# Substitutions in a nanobody against ribonuclease P protein

The target is the ribonuclease P protein component from a Flavobacteriales bacterium.

Target sequence: MFSFHKQERLNNKKRINKLFRSGKFFSQEPFQIYWLETKQEKNIIELLVSVPKKNIKFAVNRNIIKRMVKEAYRLNKKALQEQVNREKKSFSVAIIYMNNKIPSYLYVEKKIKLILERFTTII

Starting nanobody, numbered sequentially along the chain: QVQLVETGGGLVQTGGSLRLSCKASGRNFRVVWMGWFRQAPGKERDFVAKIIEPIDLLTYADSVKGRFTISRDNASNMVYLLMNNLKPEDTAVYYCAARVVIPDRGGEEVLYKYWGQGTQVTVSS

Co-folded model of the target and the binder:
Amino acid sequence: MFSFHKQERLNNKKRINKLFRSGKFFSQEPFQIYWLETKQEKNIIELLVSVPKKNIKFAVNRNIIKRMVKEAYRLNKKALQEQVNREKKSFSVAIIYMNNKIPSYLYVEKKIKLILERFTTII
Amino acid sequence: QVQLVETGGGLVQTGGSLRLSCKASGRNFRVVWMGWFRQAPGKERDFVAKIIEPIDLLTYADSVKGRFTISRDNASNMVYLLMNNLKPEDTAVYYCAARVVIPDRGGEEVLYKYWGQGTQVTVSS
């Protein structure tokens, strides 16, 4: 069974601030990814998923998209997490949805897989 | 490529108020964050406040919480700093700063940081 524990959620305000202040960036339409290597006790990826209100007006639709992204991440993170464990690294990551339409889950999962593959290459 | 221009600095008495404005102008850029830093004479440049655009997060230095309010106008790429209950220790040159995404020569998007020229704020006793 795949998991997405609360320790994998980026919600610390200081770490979020540092991520956007100093983090690196790449795009994979419809997503933008900010990332920063961090020093933490655990070899972990902390993930923030954002669906900006200016792109998706209604909260119910924003929550649908957030759940799709988190589910796709949960099901496909294994290889990345294993690499992070082997290399004894930790990261803060933000995935930002930039489109104004509600996507299908299949489309989201396809793009999240590409994002995770690219991330394993650049870290 | 991107230019930041501050306005609104000046001389005020202790307890007074000022509103700083910053406009980001240029072509083909997207704001990641915009905000304010300040540098008092003989001191290092310190963070004051910023808005992180992709997540709508406002952050403040502890020394200004409750007194300063940052806001933005997305349509014009303007950021404002409303400074209330000013103290002599708020005297500094205030700099607008931004981190932006710009396509580079190869079409890949790159992050850049820009600073304004600064505007003087002086708070008299």

All structures and effects on binding here are computed predictions, not measurements.

## R30F and R99F

Problem: Which binds more tightly, the R30F/R99F variant or the starting design?

Solution: The starting design is predicted to, by far. Binder Arg99 in CDR3 hydrogen-bonds to the backbone of target Phe20, Arg21 and Gly23, while Arg30 in CDR1 only grazes the target. The variant has no reliable binding pose, plausibly because a phenylalanine side chain cannot donate those bonds.

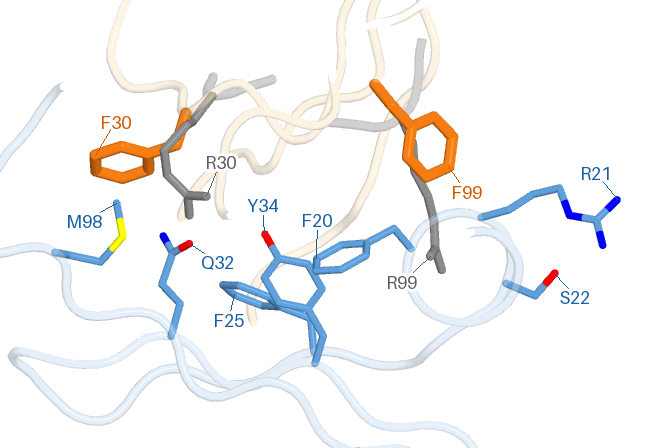
R99F and R30F, with old side chains gray and new ones orange, near target Phe20, Arg21 and Phe25 in blue. These views use one predicted model apiece and draw its polar contacts as dashes; some don't hold up in repeat predictions, and the text doesn't count them.

## W33E and K50R

Problem: Is binding increased, decreased or unchanged by W33E with K50R?

Solution: Greatly decreased, in the prediction. Binder Trp33 in CDR1 hydrogen-bonds to the backbone of target Phe20, and Lys50 in CDR2 to target Asn17. No dependable complex emerges afterward. Trading a large ring for a carboxylate may be costly, as may placing arginine near target Arg21.

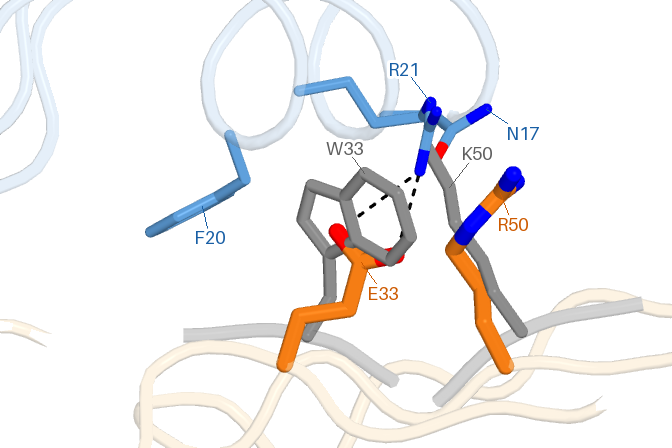
K50R and W33E near target Asn17, Phe20 and Arg21.

## I52Y, V101I and L111I

Problem: What happens to binding in the I52Y/V101I/L111I variant?

Solution: It is expected to fall sharply. Binder Ile52 rests against target Phe20, and binder Val101 and Leu111 against target Phe25. The variant cannot be placed with confidence. Larger or differently branched side chains may fit these rings poorly, but no single substitution can be blamed.

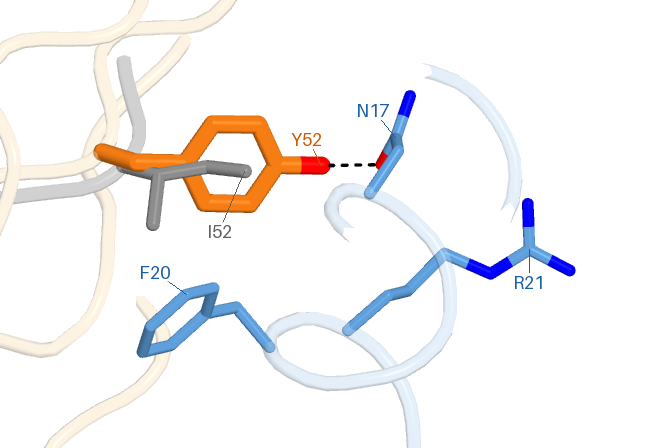
I52Y near target Asn17, Phe20 and Arg21.

## E53M and I55T

Problem: Do E53M and I55T give the target a stronger partner?

Solution: No, a much weaker one is predicted. Binder Glu53 forms a salt bridge with target Lys54, and binder Ile55 touches target Phe20 and Leu48. Methionine removes the charge and threonine makes a hydrophobic position polar. Either might explain why the variant finds no convincing pose.

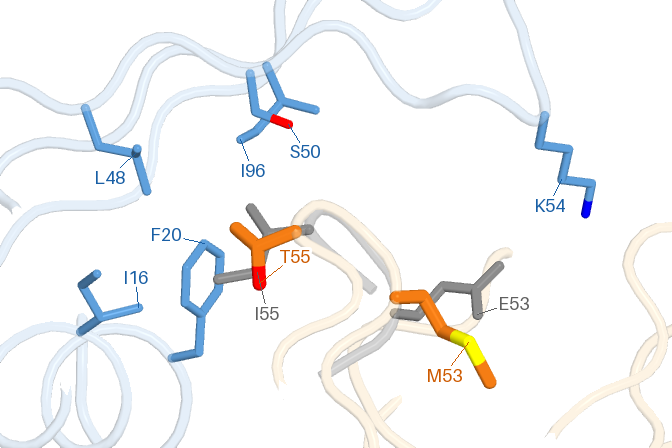
I55T and E53M near target Phe20, Leu48 and Lys54.

## V101T and E109L

Problem: Do V101T and E109L weaken or strengthen binding?

Solution: They strengthen predicted binding, making this the best design so far. Both CDR3 positions still touch target Phe25. Leu109 gives up glutamate's hydrogen bond to target Ser27, while binder Trp33 gains packing against target Phe20. Leucine may suit the aromatic surface better than a carboxylate, although threonine could also contribute.

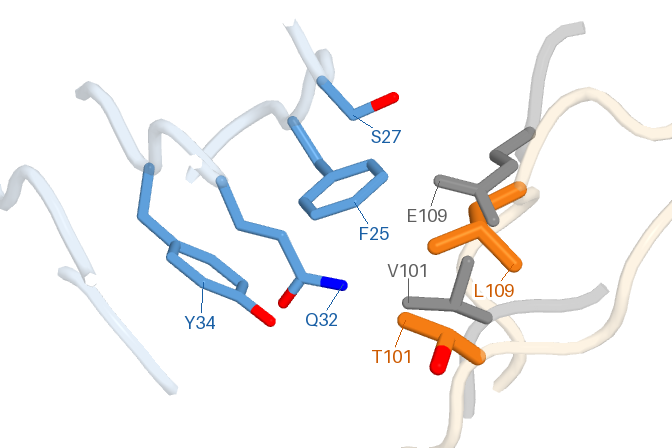
E109L and V101T near target Phe25, Ser27, Gln32 and Tyr34.

## E53Y and L111R

Problem: If we swap in E53Y and L111R, does the binder hold on differently?

Solution: Yes, its modelled hold is far weaker. Tyrosine cannot keep binder Glu53's salt bridge to target Lys54, and arginine brings a long, charged side chain where binder Leu111 meets target Phe25 and Tyr34. Added positive charge may suit this lysine-rich target poorly, but there is no trustworthy pose to inspect.

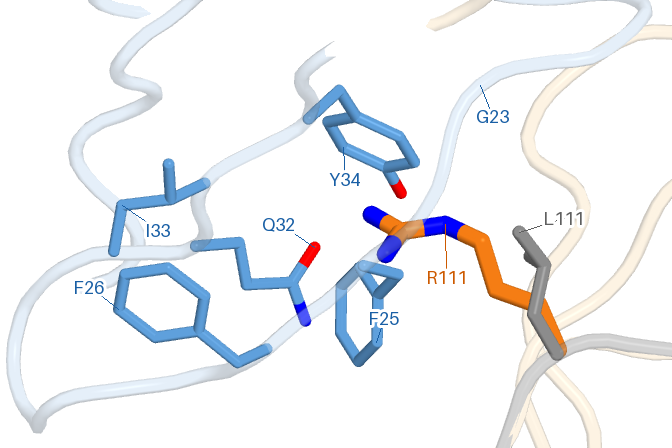
L111R, laid onto the earlier design's pose, near target Phe25 and Tyr34.

## I52L and L109I

Problem: Which binds more tightly, the I52L/L109I variant or the best design so far?

Solution: The best design so far, by a wide predicted margin. Binder Leu52 still touches target Phe20, and binder Ile109 still touches target Phe25. However, binder Lys50 loses its hydrogen bond to target Asn17 as binder Thr59 gains one, and binder Ile55 leaves target Phe20. Altered branching may disturb neighbors, though these contacts hardly explain so large a drop.

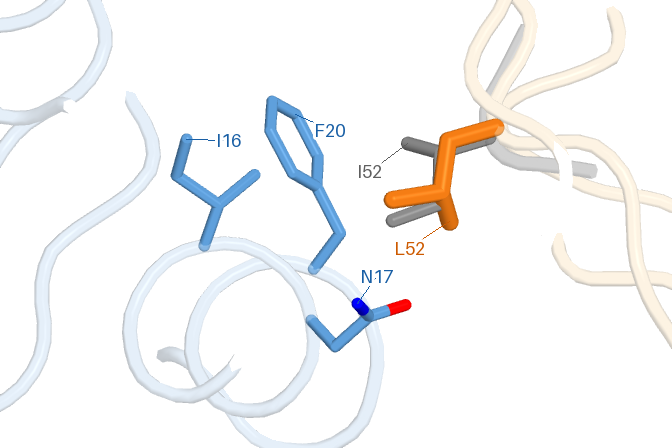
I52L near target Ile16, Asn17 and Phe20.

## K50S, P54L and L111D

Problem: Is binding increased, decreased or unchanged by K50S, P54L and L111D?

Solution: Increased, as computed, and all three are carried forward. Binder Ser50 keeps the hydrogen bond to target Asn17. Binder Leu54 keeps the backbone bond to target Ser50 and packs against target Met98 instead of Ile96. Binder Asp111 touches target Phe25 but no longer Tyr34. Binder Trp33 switches its hydrogen bond from target Phe20 to Asn17. Less positive charge facing a basic target may help, though no substitution is isolated.

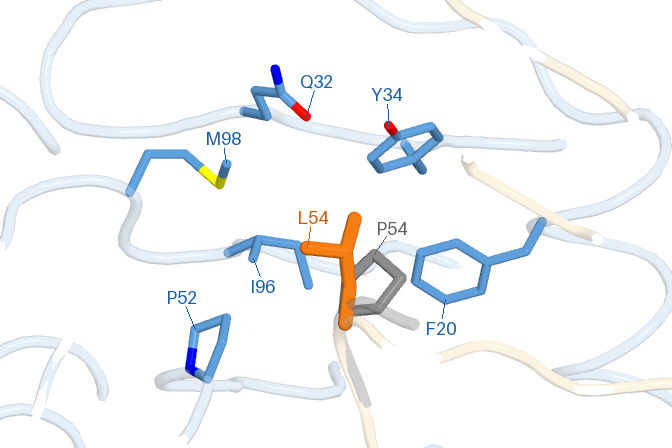
P54L near target Tyr34, Ile96 and Met98.

## L54P and L57I

Problem: What happens to binding with L54P and L57I?

Solution: It is predicted to go down. Binder Pro54 returns to target Ile96, losing the contact with target Met98 and the backbone bond to target Ser50. Binder Ile57 touches target Lys13 and Ile16 just as leucine does, so position 54 seems the likelier cause. Binder Glu53 regains its salt bridge to target Lys54, apparently without compensating.

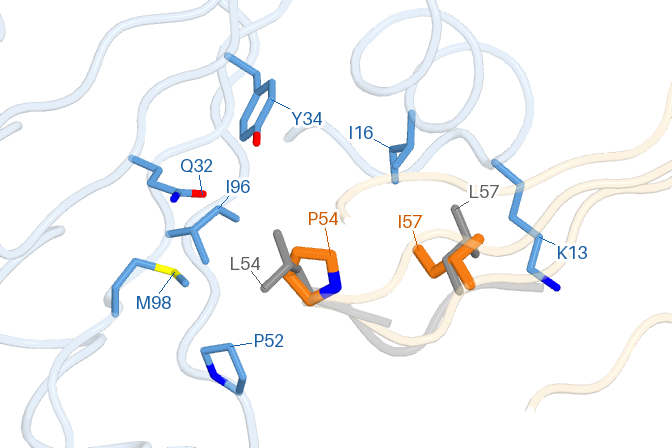
L54P and L57I near target Lys13, Ile16, Ile96 and Met98.

## L57P and T59Y

Problem: Do L57P and T59Y make the binder a stronger partner?

Solution: No, a weaker one is expected. Binder Pro57 loses leucine's packing against target Lys13 and Ile16, although binder Tyr59 reaches target Lys13 as well as Asn17. The ring may not make up for the lost grip on this helix, and proline may also strain CDR2.

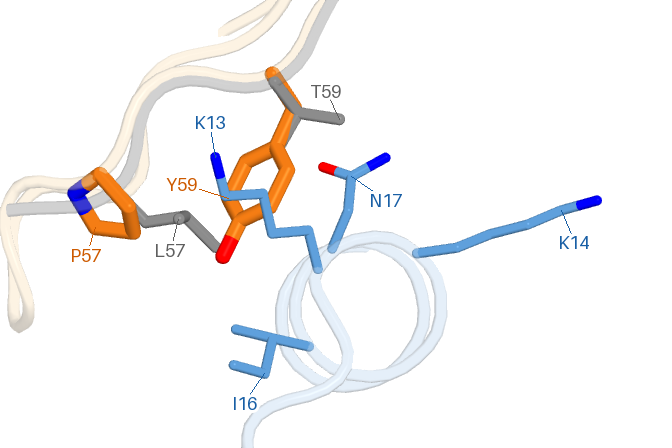
T59Y and L57P near target Lys13, Ile16 and Asn17.

## S50P and R99N

Problem: Do S50P and R99N weaken or strengthen binding?

Solution: They greatly weaken modelled binding. Binder Pro50 loses the hydrogen bond to target Asn17. Binder Asn99 still bonds to the backbone of target Phe20, but lacks arginine's bond to target Gly23 and packing against target Arg21. Asparagine is probably too short to span this helix end, though proline may share the blame.

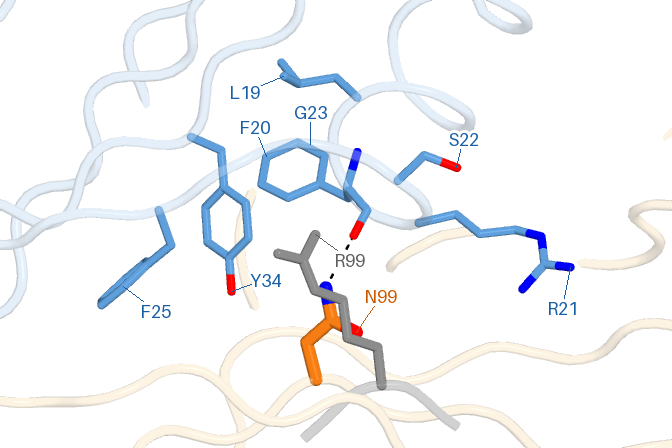
R99N near target Phe20, Arg21 and Gly23.

## I52L and L54I

Problem: With I52L and L54I swapped in, does the binder's hold change?

Solution: Yes, it is predicted to loosen. Binder Leu52 keeps target Phe20 but loses Ile16. Binder Ile54 moves from target Met98 to Phe20 and Ile96, dropping the backbone bond to target Ser50. Binder Ile55 also leaves target Phe20 and Leu48, suggesting that CDR2 depends on side-chain shape as well as hydrophobicity.

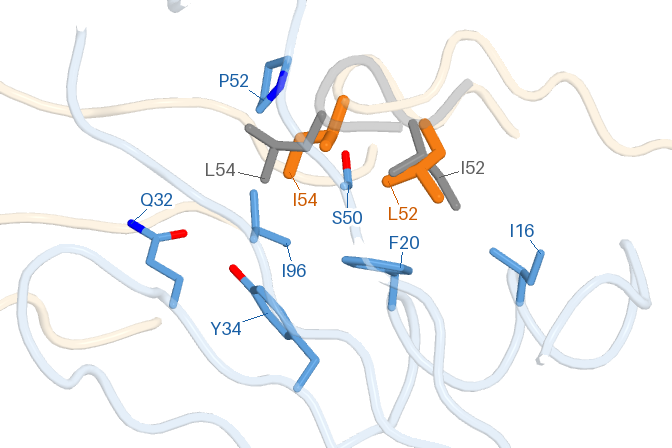
L54I and I52L near target Ile16, Phe20, Ser50 and Ile96.

## L54A and R99L

Problem: Which binds more tightly, the L54A/R99L variant or the best design so far?

Solution: The best design so far is computed to be far tighter. Alanine trims away most of the binder side chain touching target Met98, and leucine cannot reproduce binder Arg99's hydrogen bonds to target Phe20 and Gly23. Both losses could matter, but the variant's placement is too uncertain to tell.

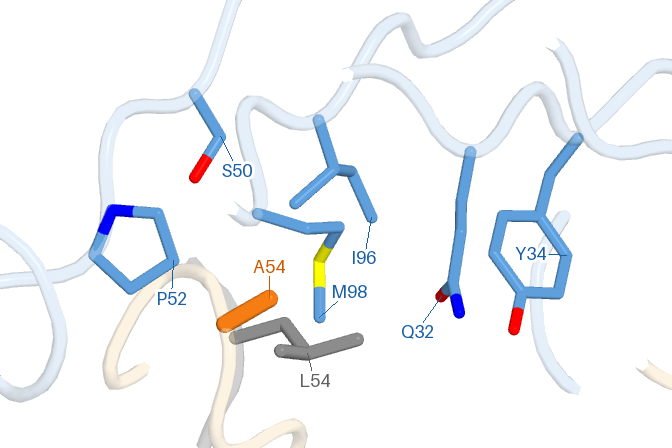
L54A near target Tyr34, Ser50 and Met98.

## E53V and K113E

Problem: Is binding increased, decreased or unchanged by E53V and K113E?

Solution: Predicted binding is increased, and this becomes the best design so far. Binder Glu53 has no stable contact by this stage, binder Lys113 only brushes target Arg21 and Ser22, and neither replacement touches the target consistently. The pose shifts: binder Ile52 and Leu54 gain packing against target Asn17 and Tyr34, respectively, and binder Thr59 hydrogen-bonds to target Asn17. Binder Trp33 lets go of target Asn17 and Phe20. Reversing a charge near target Arg21 may help, but direct contacts do not explain the gain.

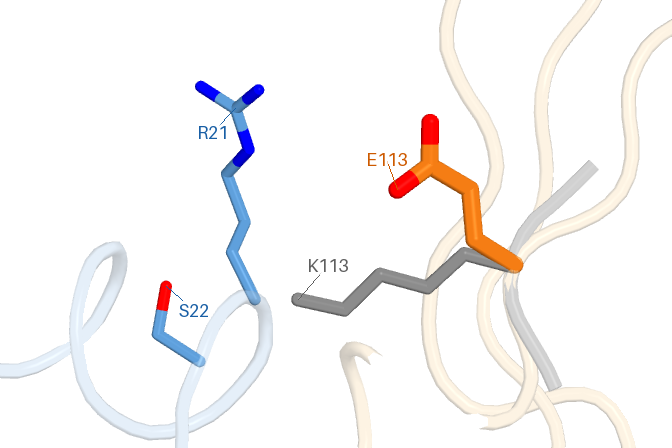
K113E near target Arg21 and Ser22.

## S50K and L58I

Problem: What happens to binding in the S50K/L58I variant?

Solution: It is expected to drop steeply. Binder Lys50 grazes target Asn17, as serine does, but also approaches target Arg21, where like charges may repel. Binder Ile58 loses the backbone hydrogen bond to target Lys13. In the shifted pose, binder Ile52 leaves target Ile16 and binder Thr101 loses its bond to target Gln32.

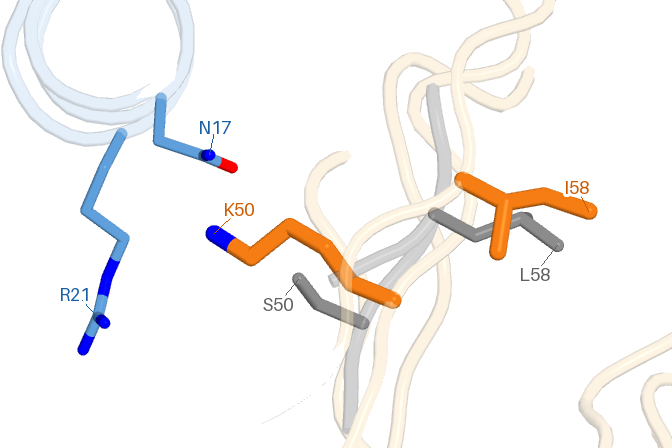
S50K and L58I with target Asn17 and Arg21.

## L58I and T101V

Problem: Does the target get a stronger partner from L58I and T101V?

Solution: No, the prediction is a weaker one. Binder Ile58 again lacks the backbone bond to target Lys13, and the pose moves. Binder Val101 keeps target Phe25 but loses threonine's packing against target Tyr34 and hydrogen bond to target Gln32. Valine is similar in size, so the hydroxyl may matter, although L58I confounds the comparison.

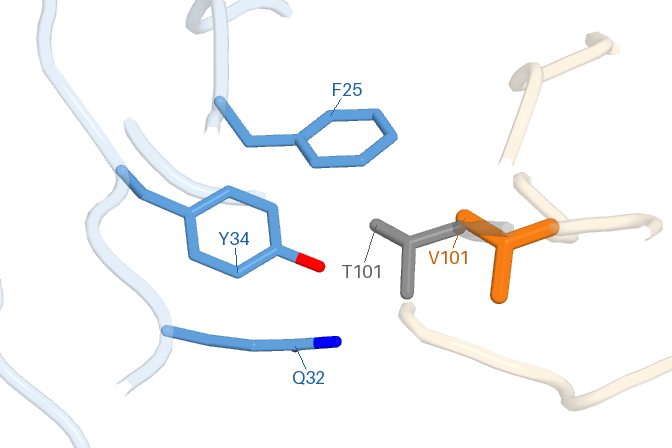
T101V near target Phe25, Gln32 and Tyr34.

## L57E and Y112H

Problem: Do L57E and Y112H weaken or strengthen binding?

Solution: They weaken computed binding. Binder Leu57 lies against target Lys13 and Ile16, whereas its glutamate replacement only skims the lysine, forming no salt bridge. Binder His112 loses tyrosine's contact with target Phe25, and the binder repositions. Negative charge seems a poor trade when it costs hydrophobic packing.

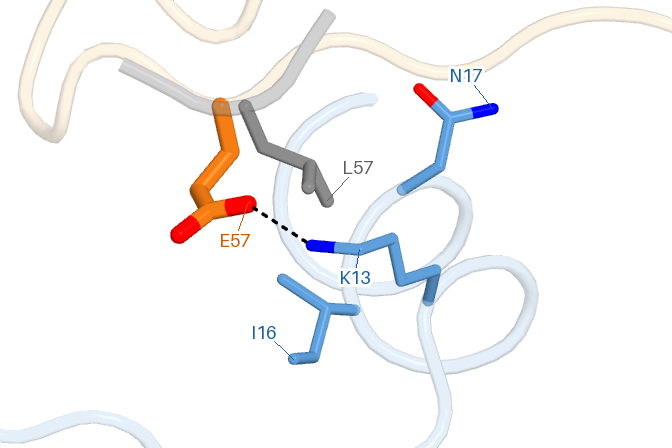
L57E near target Lys13, Ile16 and Asn17.

## S50K, P103R and Y112S

Problem: If we swap in S50K, P103R and Y112S, does the binder hold on differently?

Solution: Yes, it is predicted to hold on far less well. Binder Lys50 again approaches target Arg21, and binder Ser112 loses the ring contact with target Phe25. Binder position 103 makes no lasting contact either way. As the pose shifts, binder Val32 leaves target Phe20 and binder Ile52 leaves target Ile16. Added positive charge and lost packing may both contribute.

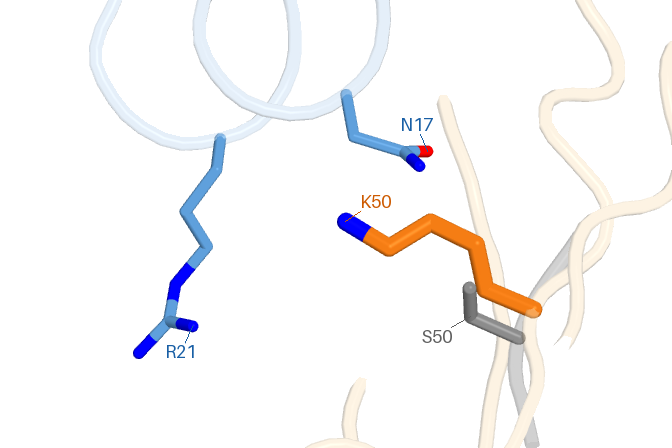
S50K near target Asn17 and Arg21.

## What this target wants from a binder

The best design overall is the E53V/K113E variant, which also carries K50S, P54L, V101T, E109L and L111D. It is predicted to bind far better than the start, with a confidently modelled interface.

Final sequence: QVQLVETGGGLVQTGGSLRLSCKASGRNFRVVWMGWFRQAPGKERDFVASIIVLIDLLTYADSVKGRFTISRDNASNMVYLLMNNLKPEDTAVYYCAARVTIPDRGGELVDYEYWGQGTQVTVSS

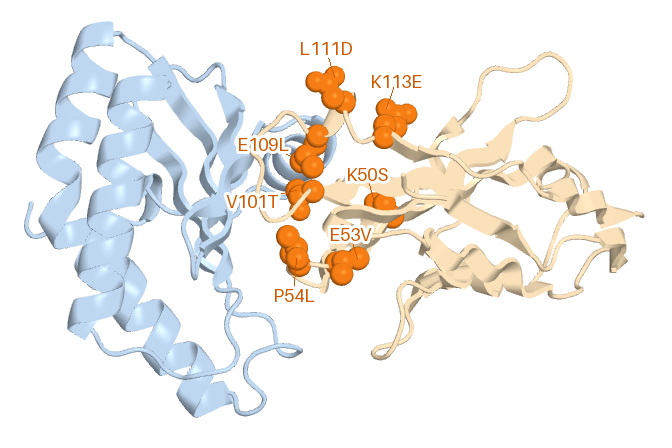
The whole final complex, with the target pale blue, the binder pale orange and side chains that differ from the start as orange spheres.

The predictions favor hydrophobic cover for target Phe20, Phe25 and Tyr34, shared among binder Val32, Leu109 and Tyr112. In CDR2 they favor particular aliphatic shapes: Ile52 against target Ile16 and Phe20, Leu54 against target Tyr34, Ile55 against target Leu48, and Leu57 against target Lys13 and Ile16.

Around this packing, they favor binder Arg99 bonding to the backbone at the target's helix end, and small hydroxyl side chains at binder Thr59 and Thr101 for target Asn17 and Gln32, respectively. The backbones of binder Leu54, Leu58, Gly107 and Leu109 add further hydrogen bonds. They also favor a small, neutral residue at binder position 50 and less positive charge overall.

On the binder, the predictions disfavor replacing Arg99 or Ile52, restoring Lys50, putting proline at 50, 54 or 57, and sacrificing the packing of Leu57 or Tyr112. Even swaps between leucine and isoleucine appear only in variants with weaker predicted binding. Because every variant combines substitutions, each preference at a single position remains an inference.